User: A phenylalanine on a strand of SpoVG, a putative septation protein from a Clostridiales bacterium, marks the site this 77-residue minibinder is modelled against. How do the two meet?

Target: MVITDVKVRRINSDSKMKAVVSITIDDMFVVHDIKIIDGINGLFVAMPSRKIGDSDYRDIAHPINSETRSYLQEVIFKAYQEQIAADQEAAEQVDVADEAL

Starting binder: SSIYMKIADIAMDILVPVFPSKASKAFHYFEKIENMEKNGVSKEEIKKTLRKILENLGKEYPEIGKEIEELLKILDN

Structure prediction before any mutation:
């Protein structure tokens, strides 16, 4: 299994939910609504889920072993950090332009 | 953020390291409390909902029971 694309969207620097992510597997299958959450002890990934009871939720797509979970998180966090860096560079260019006015 | 949001945040960060597969469930509980506050739900109802969430987490996941009991003490005082 190879993650062949990662799309990072809805980046919210002021929110507990930092981003919404879509992954493409083997150029063949997509998983939407993966979330990056800013926990007290660092970032973690929440898979898409649905409510199955009054107080219960179940992942509708998820890794089934620790190796696959680690691979998925590593690829997603790398794409997220790259997107954050790109957005930060864009923001710095705007600030420089405003100062030049 | 409110005391209830802080408690919900801590509960999520207690559960997720022990049970990474429950990350989405943990975040859904946090979002429920957040949405109740944004929609102007009474503090008494938010407290009741958060207490139910914490009690169920402690029952379902005995491995975090001590930490959950500490949060329940904070919530009720």
């Amino acid at each position: 299994m190879v993650i062949t694309d990662v799309k990072v969207r809805r980046i919210n620097s002021d929110s507990k939910m930092k981003a919404v992510v879509s992954i493409t597997i083997d150029d063949m299958f997509v998983v939407h609504d993966i979330k990056i959450i800013d926990g007290i002890n660092g970032l973690f990934v929440a898979m898409p889920s649905r409510k199955i009871g009054d107080s219960d939720y179940r992942d509708i797509a998820h890794p089934i072993n620790s190796e696959t979970r680690s691979y998925l998180q590593e690829v997603i966090f790398k794409a997220y950090q790259e997107q954050i860096a790109a957005d930060q560079e864009a923001a710095e260019q705007v600030d420089v332009a405003d100062e030049a006015l | 953020s409110s005391i209830y949001m802080k408690i919900a945040d801590i509960a999520m960060d207690i559960l997720v390291p022990v049970f990474p597969s429950k990350a989405s469930k943990a975040f859904h509980y946090f979002e429920k409390i957040e949405n109740m506050e944004k929609n102007g739900v009474s503090k008494e109802e938010i407290k009741k909902t958060l207490r139910k969430i914490l009690e169920n987490l402690g029952k379902e996941y005995p491995e975090i029971g001590k930490e959950i009991e500490e949060l329940l003490k904070i919530l009720d005082n």

Advisor: All structures and outcomes here are computed, and none has been measured. That phenylalanine is the target's Phe44, covered by binder Met12 and Val16 from the first helix and Ala23 from the second. Nearby, binder Asp9 pairs with target Lys16, while the second helix runs along target Met47, Ser49 and the stretch from Ser55 to Asp59. Each trial changes the binder and is compared with the baseline, the best design so far.

User: What does aspartate 13 to glutamate do in the first helix?

Advisor: It comes out behind in the prediction. Glu13 keeps the contacts with target Gly39 and Ile40 and adds a salt bridge to Lys16, but binder Ala23 loses target Ala46. The longer side chain may shift how the binder sits.

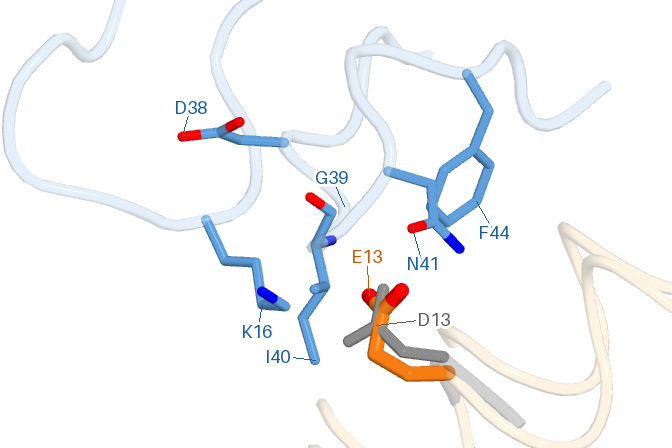
Aspartate 13 to glutamate, old side chain gray and new orange, with target residues including Lys16 and Ile40 in blue. Here and below, any dashes link polar atoms that lie close in one sampled model; the text goes by what most predictions agree on, which may be fewer bonds.

User: And aspartate 13 to methionine, proline 20 to tyrosine and histidine 28 to isoleucine together?

Advisor: They are predicted to be very harmful. The original residues touch target Ile40, Arg69 and Tyr57 respectively, but the variant cannot be placed reliably, and no single change can be blamed.

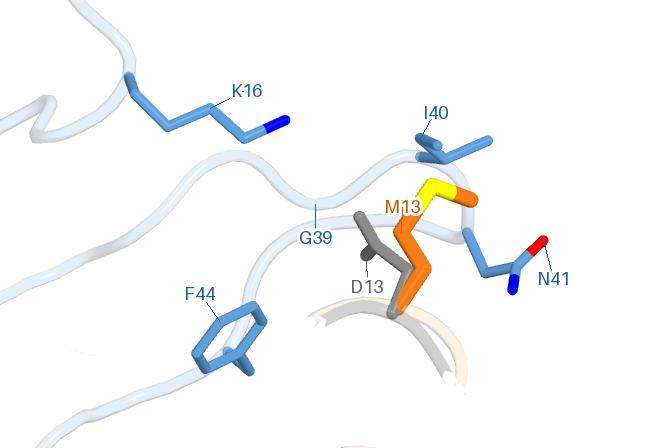
Aspartate 13 to methionine, overlaid on the earlier pose near target Gly39, Ile40 and Asn41.

User: What about serine 21 to aspartate, in the loop after the first helix?

Advisor: This comes out ahead in the prediction and becomes the baseline. Either residue only grazes target Asp59 and Arg69, so the contacts don't explain it, though attraction to the positive arginine is plausible.

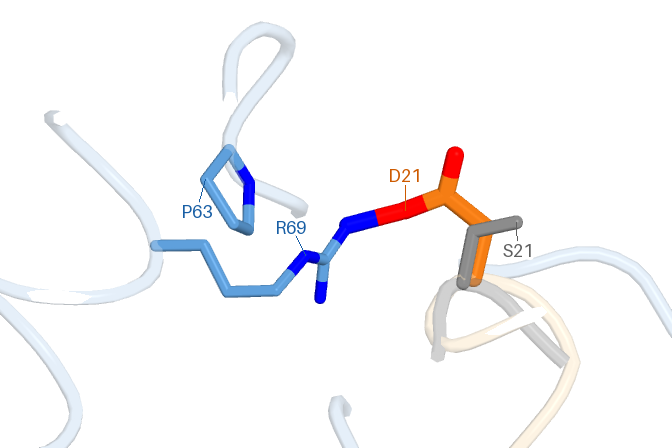
Serine 21 to aspartate near target Pro63 and Arg69.

User: How does valine 16 to isoleucine fare?

Advisor: It falls far behind in the prediction. Both side chains rest against target Phe44, so the spot may be too tight for an extra carbon.

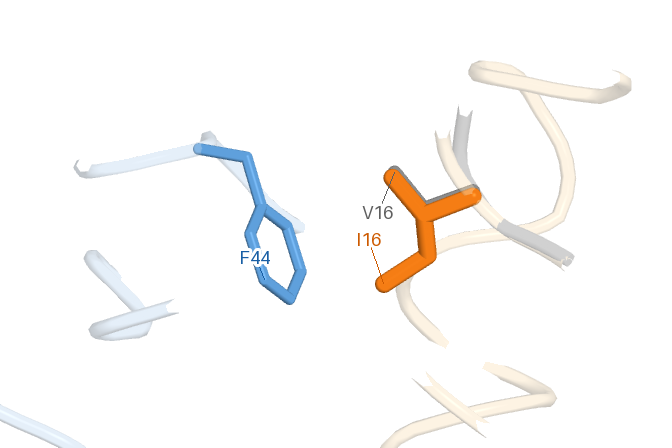
Valine 16 to isoleucine beside target Phe44.

User: Glutamate 44 to lysine, in the binder's third helix?

Advisor: The charge reversal is predicted to be harmless, and the baseline stays. Neither residue makes a lasting contact with the target.

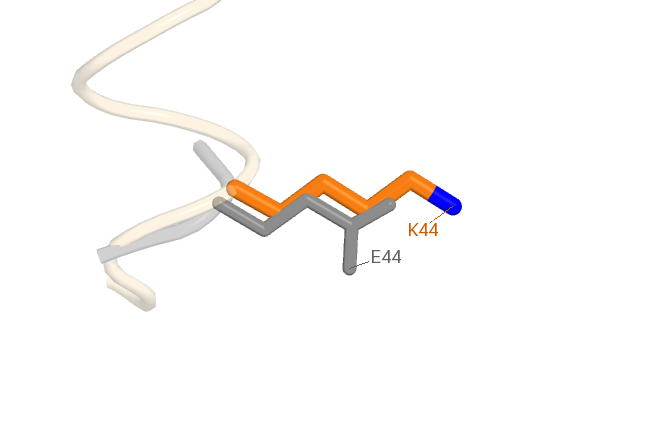
Glutamate 44 to lysine, with no target residue close enough to draw.

User: What happens with valine 16 to alanine?

Advisor: It is predicted to be harmful. Alanine still touches target Phe44, but binder Met12 and Phe27 lose target Lys16. With both a larger and a smaller residue behind, valine seems to be the size that fits.

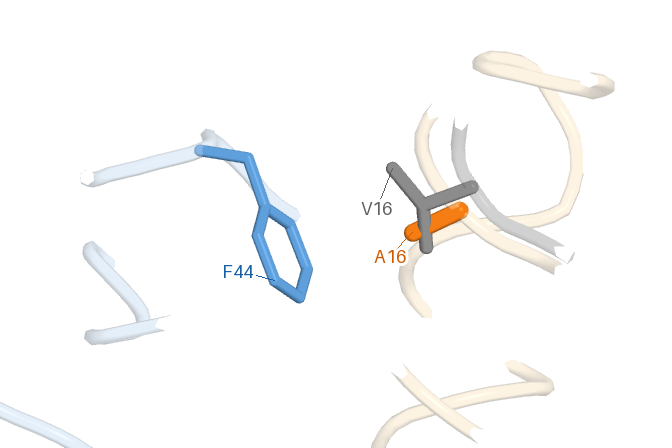
Valine 16 to alanine beside target Phe44.

User: How about proline 20 to serine, alanine 23 to glutamate and lysine 25 to glutamate?

Advisor: This trial comes out far behind in the prediction, with no dependable placement. In the baseline, Pro20 meets target Arg69, Ala23 lies against Phe44 and Ala46, and Lys25 pairs with Asp56. A charge in the nonpolar patch or repulsion from Asp56 could contribute, but the trial doesn't separate them.

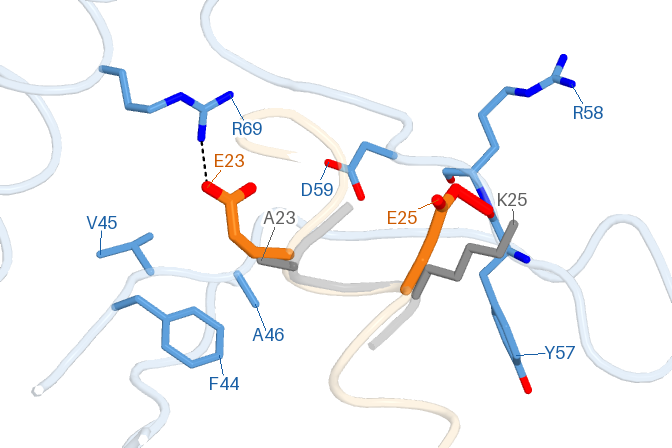
Alanine 23 to glutamate and lysine 25 to glutamate near target Phe44, Ala46 and Tyr57.

User: And serine 24 to lysine, in the second helix?

Advisor: That alone is predicted to be very harmful. Ser24 hydrogen bonds to target Asp59 and the backbone of Met47, whereas the variant finds no convincing position. Lysine is probably too long to replace a small hydroxyl so close to the target.

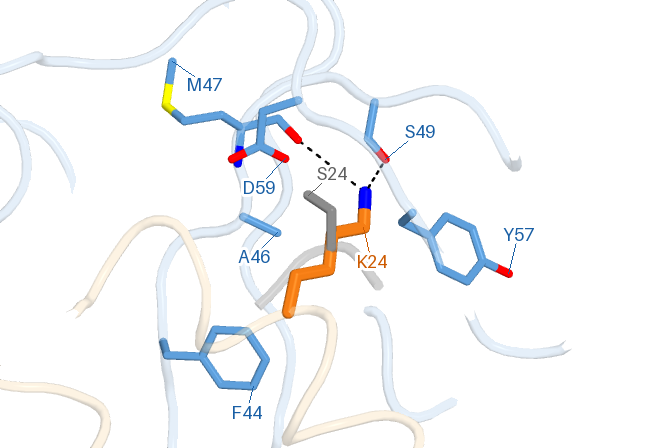
Serine 24 to lysine among target Met47, Ser49, Tyr57 and Asp59.

User: What of phenylalanine 30 to tyrosine, further along that helix?

Advisor: The change is predicted to be helpful and is carried forward. Both rings lie against target Lys16. The hydroxyl may suit that polar neighbour, but no new contact accounts for the gain.

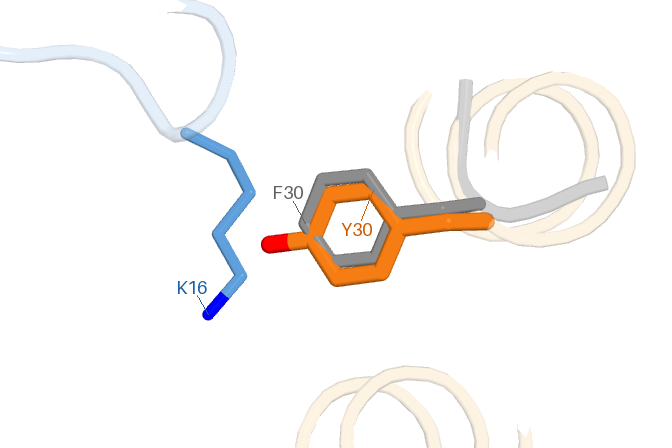
Phenylalanine 30 to tyrosine beside target Lys16.

User: Lysine 25 to leucine?

Advisor: It comes out level in the prediction and isn't kept. The salt bridge to target Asp56 gives way to faint contact with Ser55 and Tyr57, suggesting that the bridge contributes little.

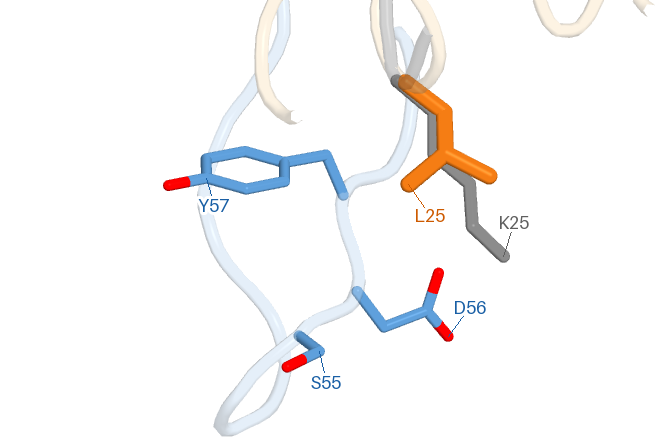
Lysine 25 to leucine near target Ser55, Asp56 and Tyr57.

User: What does aspartate 13 to glycine do?

Advisor: Glycine comes out ahead in the prediction and joins the baseline. A backbone hydrogen bond to target Asn41 replaces the contacts with Gly39 and Ile40, although binder Met12 loses target Ile37 and binder Phe27 loses target Lys16. Removing the side chain may let the target's loop settle against the helix, which would also fit glutamate's setback.

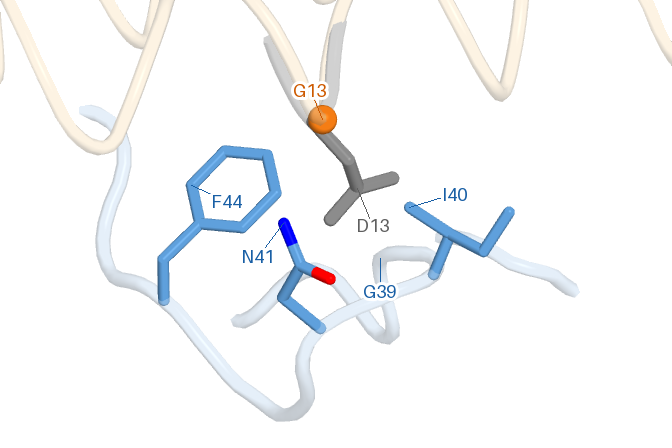
Aspartate 13 to glycine beside target Gly39, Ile40 and Asn41.

User: And isoleucine 46 to valine, in the third helix?

Advisor: It is predicted to be harmless, leaving the baseline as it is. Neither residue engages the target, and binder Tyr29 loses its packing against target Ser55 at no evident cost.

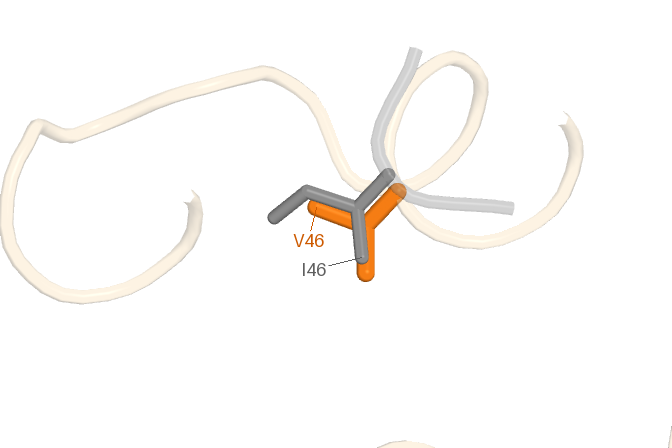
Isoleucine 46 to valine, with no target residue within drawing range.

User: What about aspartate 21 to glycine, histidine 28 to phenylalanine and tyrosine 30 to phenylalanine?

Advisor: Together they land far behind in the prediction. Phe28 still leans on target Tyr57 but cannot make histidine's hydrogen bond to Ser49. Positions 21 and 30 keep their contacts yet give up residues that helped earlier, so the cost may be shared.

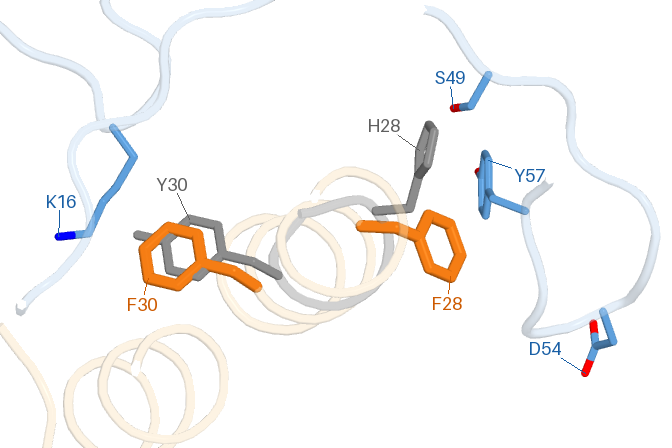
Histidine 28 to phenylalanine and tyrosine 30 to phenylalanine with target Lys16, Ser49 and Tyr57.

User: Proline 17 to asparagine, lysine 25 to arginine and tyrosine 29 to isoleucine?

Advisor: The set comes out about even in the prediction and isn't adopted. Arg25 keeps the bridge to target Asp56 and bonds to the backbone of Ser55, which position 29 no longer reaches. Binder positions 13 and 17 lose target Asn41, while Met12 gains target Ile37 and Phe44. The gains and losses may cancel.

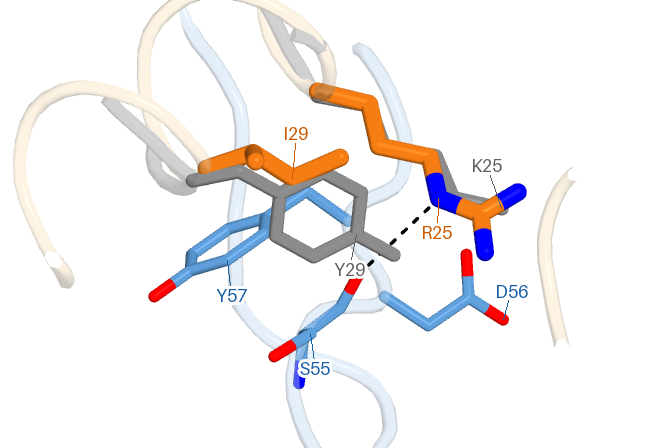
Lysine 25 to arginine and tyrosine 29 to isoleucine near target Ser55, Asp56 and Tyr57.

User: How does asparagine 56 to lysine do in the binder's third helix?

Advisor: It is predicted to be harmless, and the baseline holds. Asparagine has no stable contact, and lysine only brushes target Asp54 and Ser55.

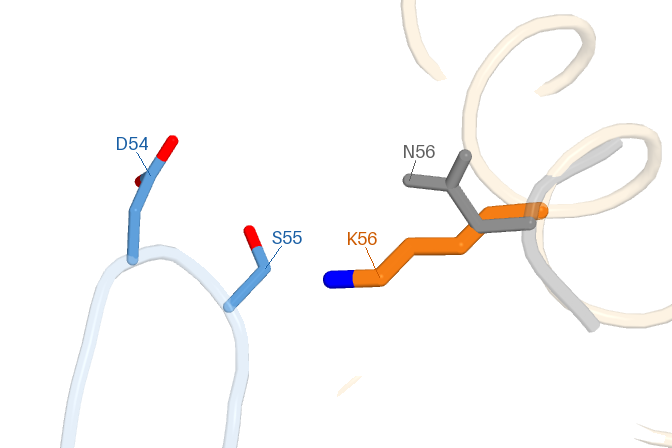
Asparagine 56 to lysine near target Asp54 and Ser55.

User: And proline 20 to tyrosine on its own?

Advisor: It comes out behind in the prediction. Proline touches only target Arg69, while tyrosine also spreads over Pro63 to Ser66 and bonds to the Ser66 backbone. Binder Asp21 gains target His62, but Gly13 loses its bond to target Asn41. The large ring may tilt the binder, or the loop may need proline's stiffness.

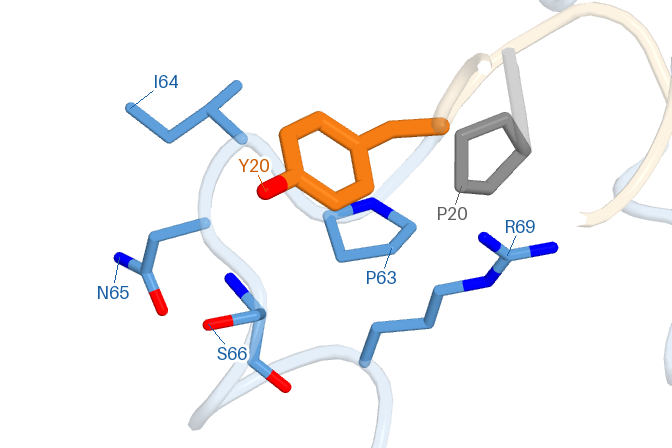
Proline 20 to tyrosine near target Pro63, Ser66 and Arg69, with the old binder overlaid on the new pose.

User: What does lysine 25 to leucine do on the present baseline?

Advisor: Again it is predicted to be harmless and isn't kept. Leucine rests against target Asp56 without a salt bridge, and binder Glu60 no longer sits near that like charge, perhaps offsetting the loss.

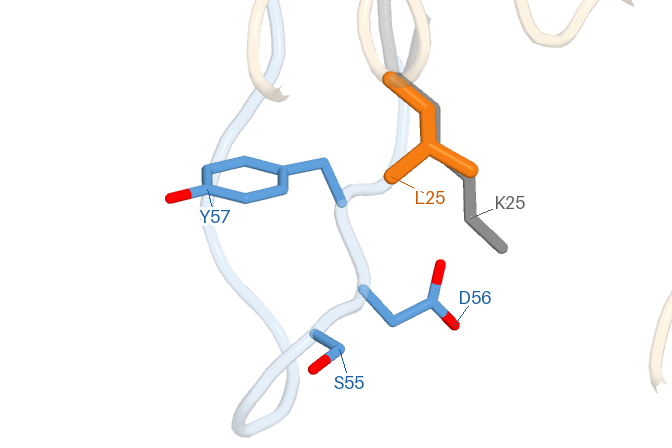
Lysine 25 to leucine beside target Ser55, Asp56 and Tyr57.

User: And phenylalanine 19 to leucine, lysine 25 to leucine and asparagine 56 to lysine together?

Advisor: The combination comes out ahead in the prediction and becomes the baseline. Leu25 trades the salt bridge for packing against target Tyr57, Lys56 skims target Ser55 and Asp56, and binder Glu60 is again clear of Asp56. Loop position 19 has no steady contact before or after. Since the other two changes are neutral singly, Leu19 may act indirectly or the changes may cooperate.

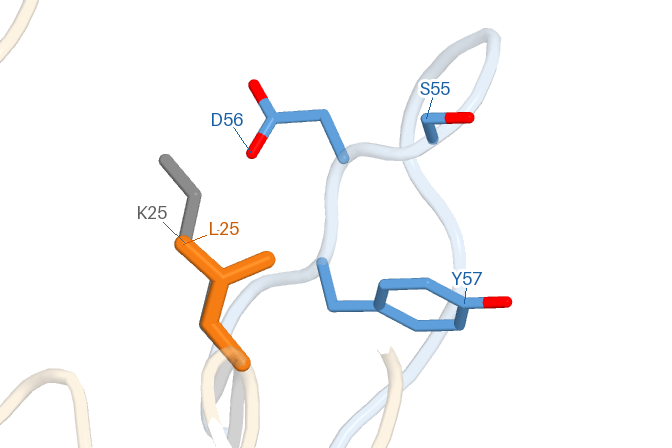
Lysine 25 to leucine with target Ser55, Asp56 and Tyr57.

User: Which design is best overall?

Advisor: That one, which is far ahead of the start in the prediction and has a confidently modelled interface. It carries Gly13, Leu19, Asp21, Leu25, Tyr30 and Lys56.

Final binder: SSIYMKIADIAMGILVPVLPDKASLAFHYYEKIENMEKNGVSKEEIKKTLRKILEKLGKEYPEIGKEIEELLKILDN

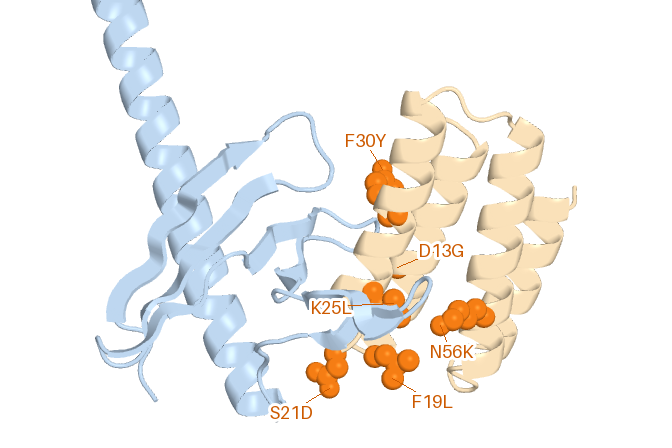
The final complex, target pale blue and binder pale orange, with side chains that differ from the start as orange spheres.

User: So what does this target want from a binder?

Advisor: The predictions favor compact nonpolar residues over target Phe44, namely binder Val16 and Ala23, with Phe27 covering target Met17 and Ile37. They favor glycine at 13 beside the target's Asn41 loop, and a small hydrogen-bonding serine at 24 for target Met47 and Asp59. Binder His28 offers both a ring for target Tyr57 and a bond to Ser49, though it is never changed alone.

Around that core, they favor binder Pro20 and Asp21 at target Arg69, where the aspartate forms a salt bridge in the final model, and binder Tyr30 against target Lys16. Position 25 accepts lysine or leucine, and the single changes in the third helix matter little.

They disfavor resizing Val16, lengthening the side chain at 13, and placing lysine at 24 or tyrosine at 20. Added contacts do not ensure stronger predicted binding when they disturb the fit elsewhere.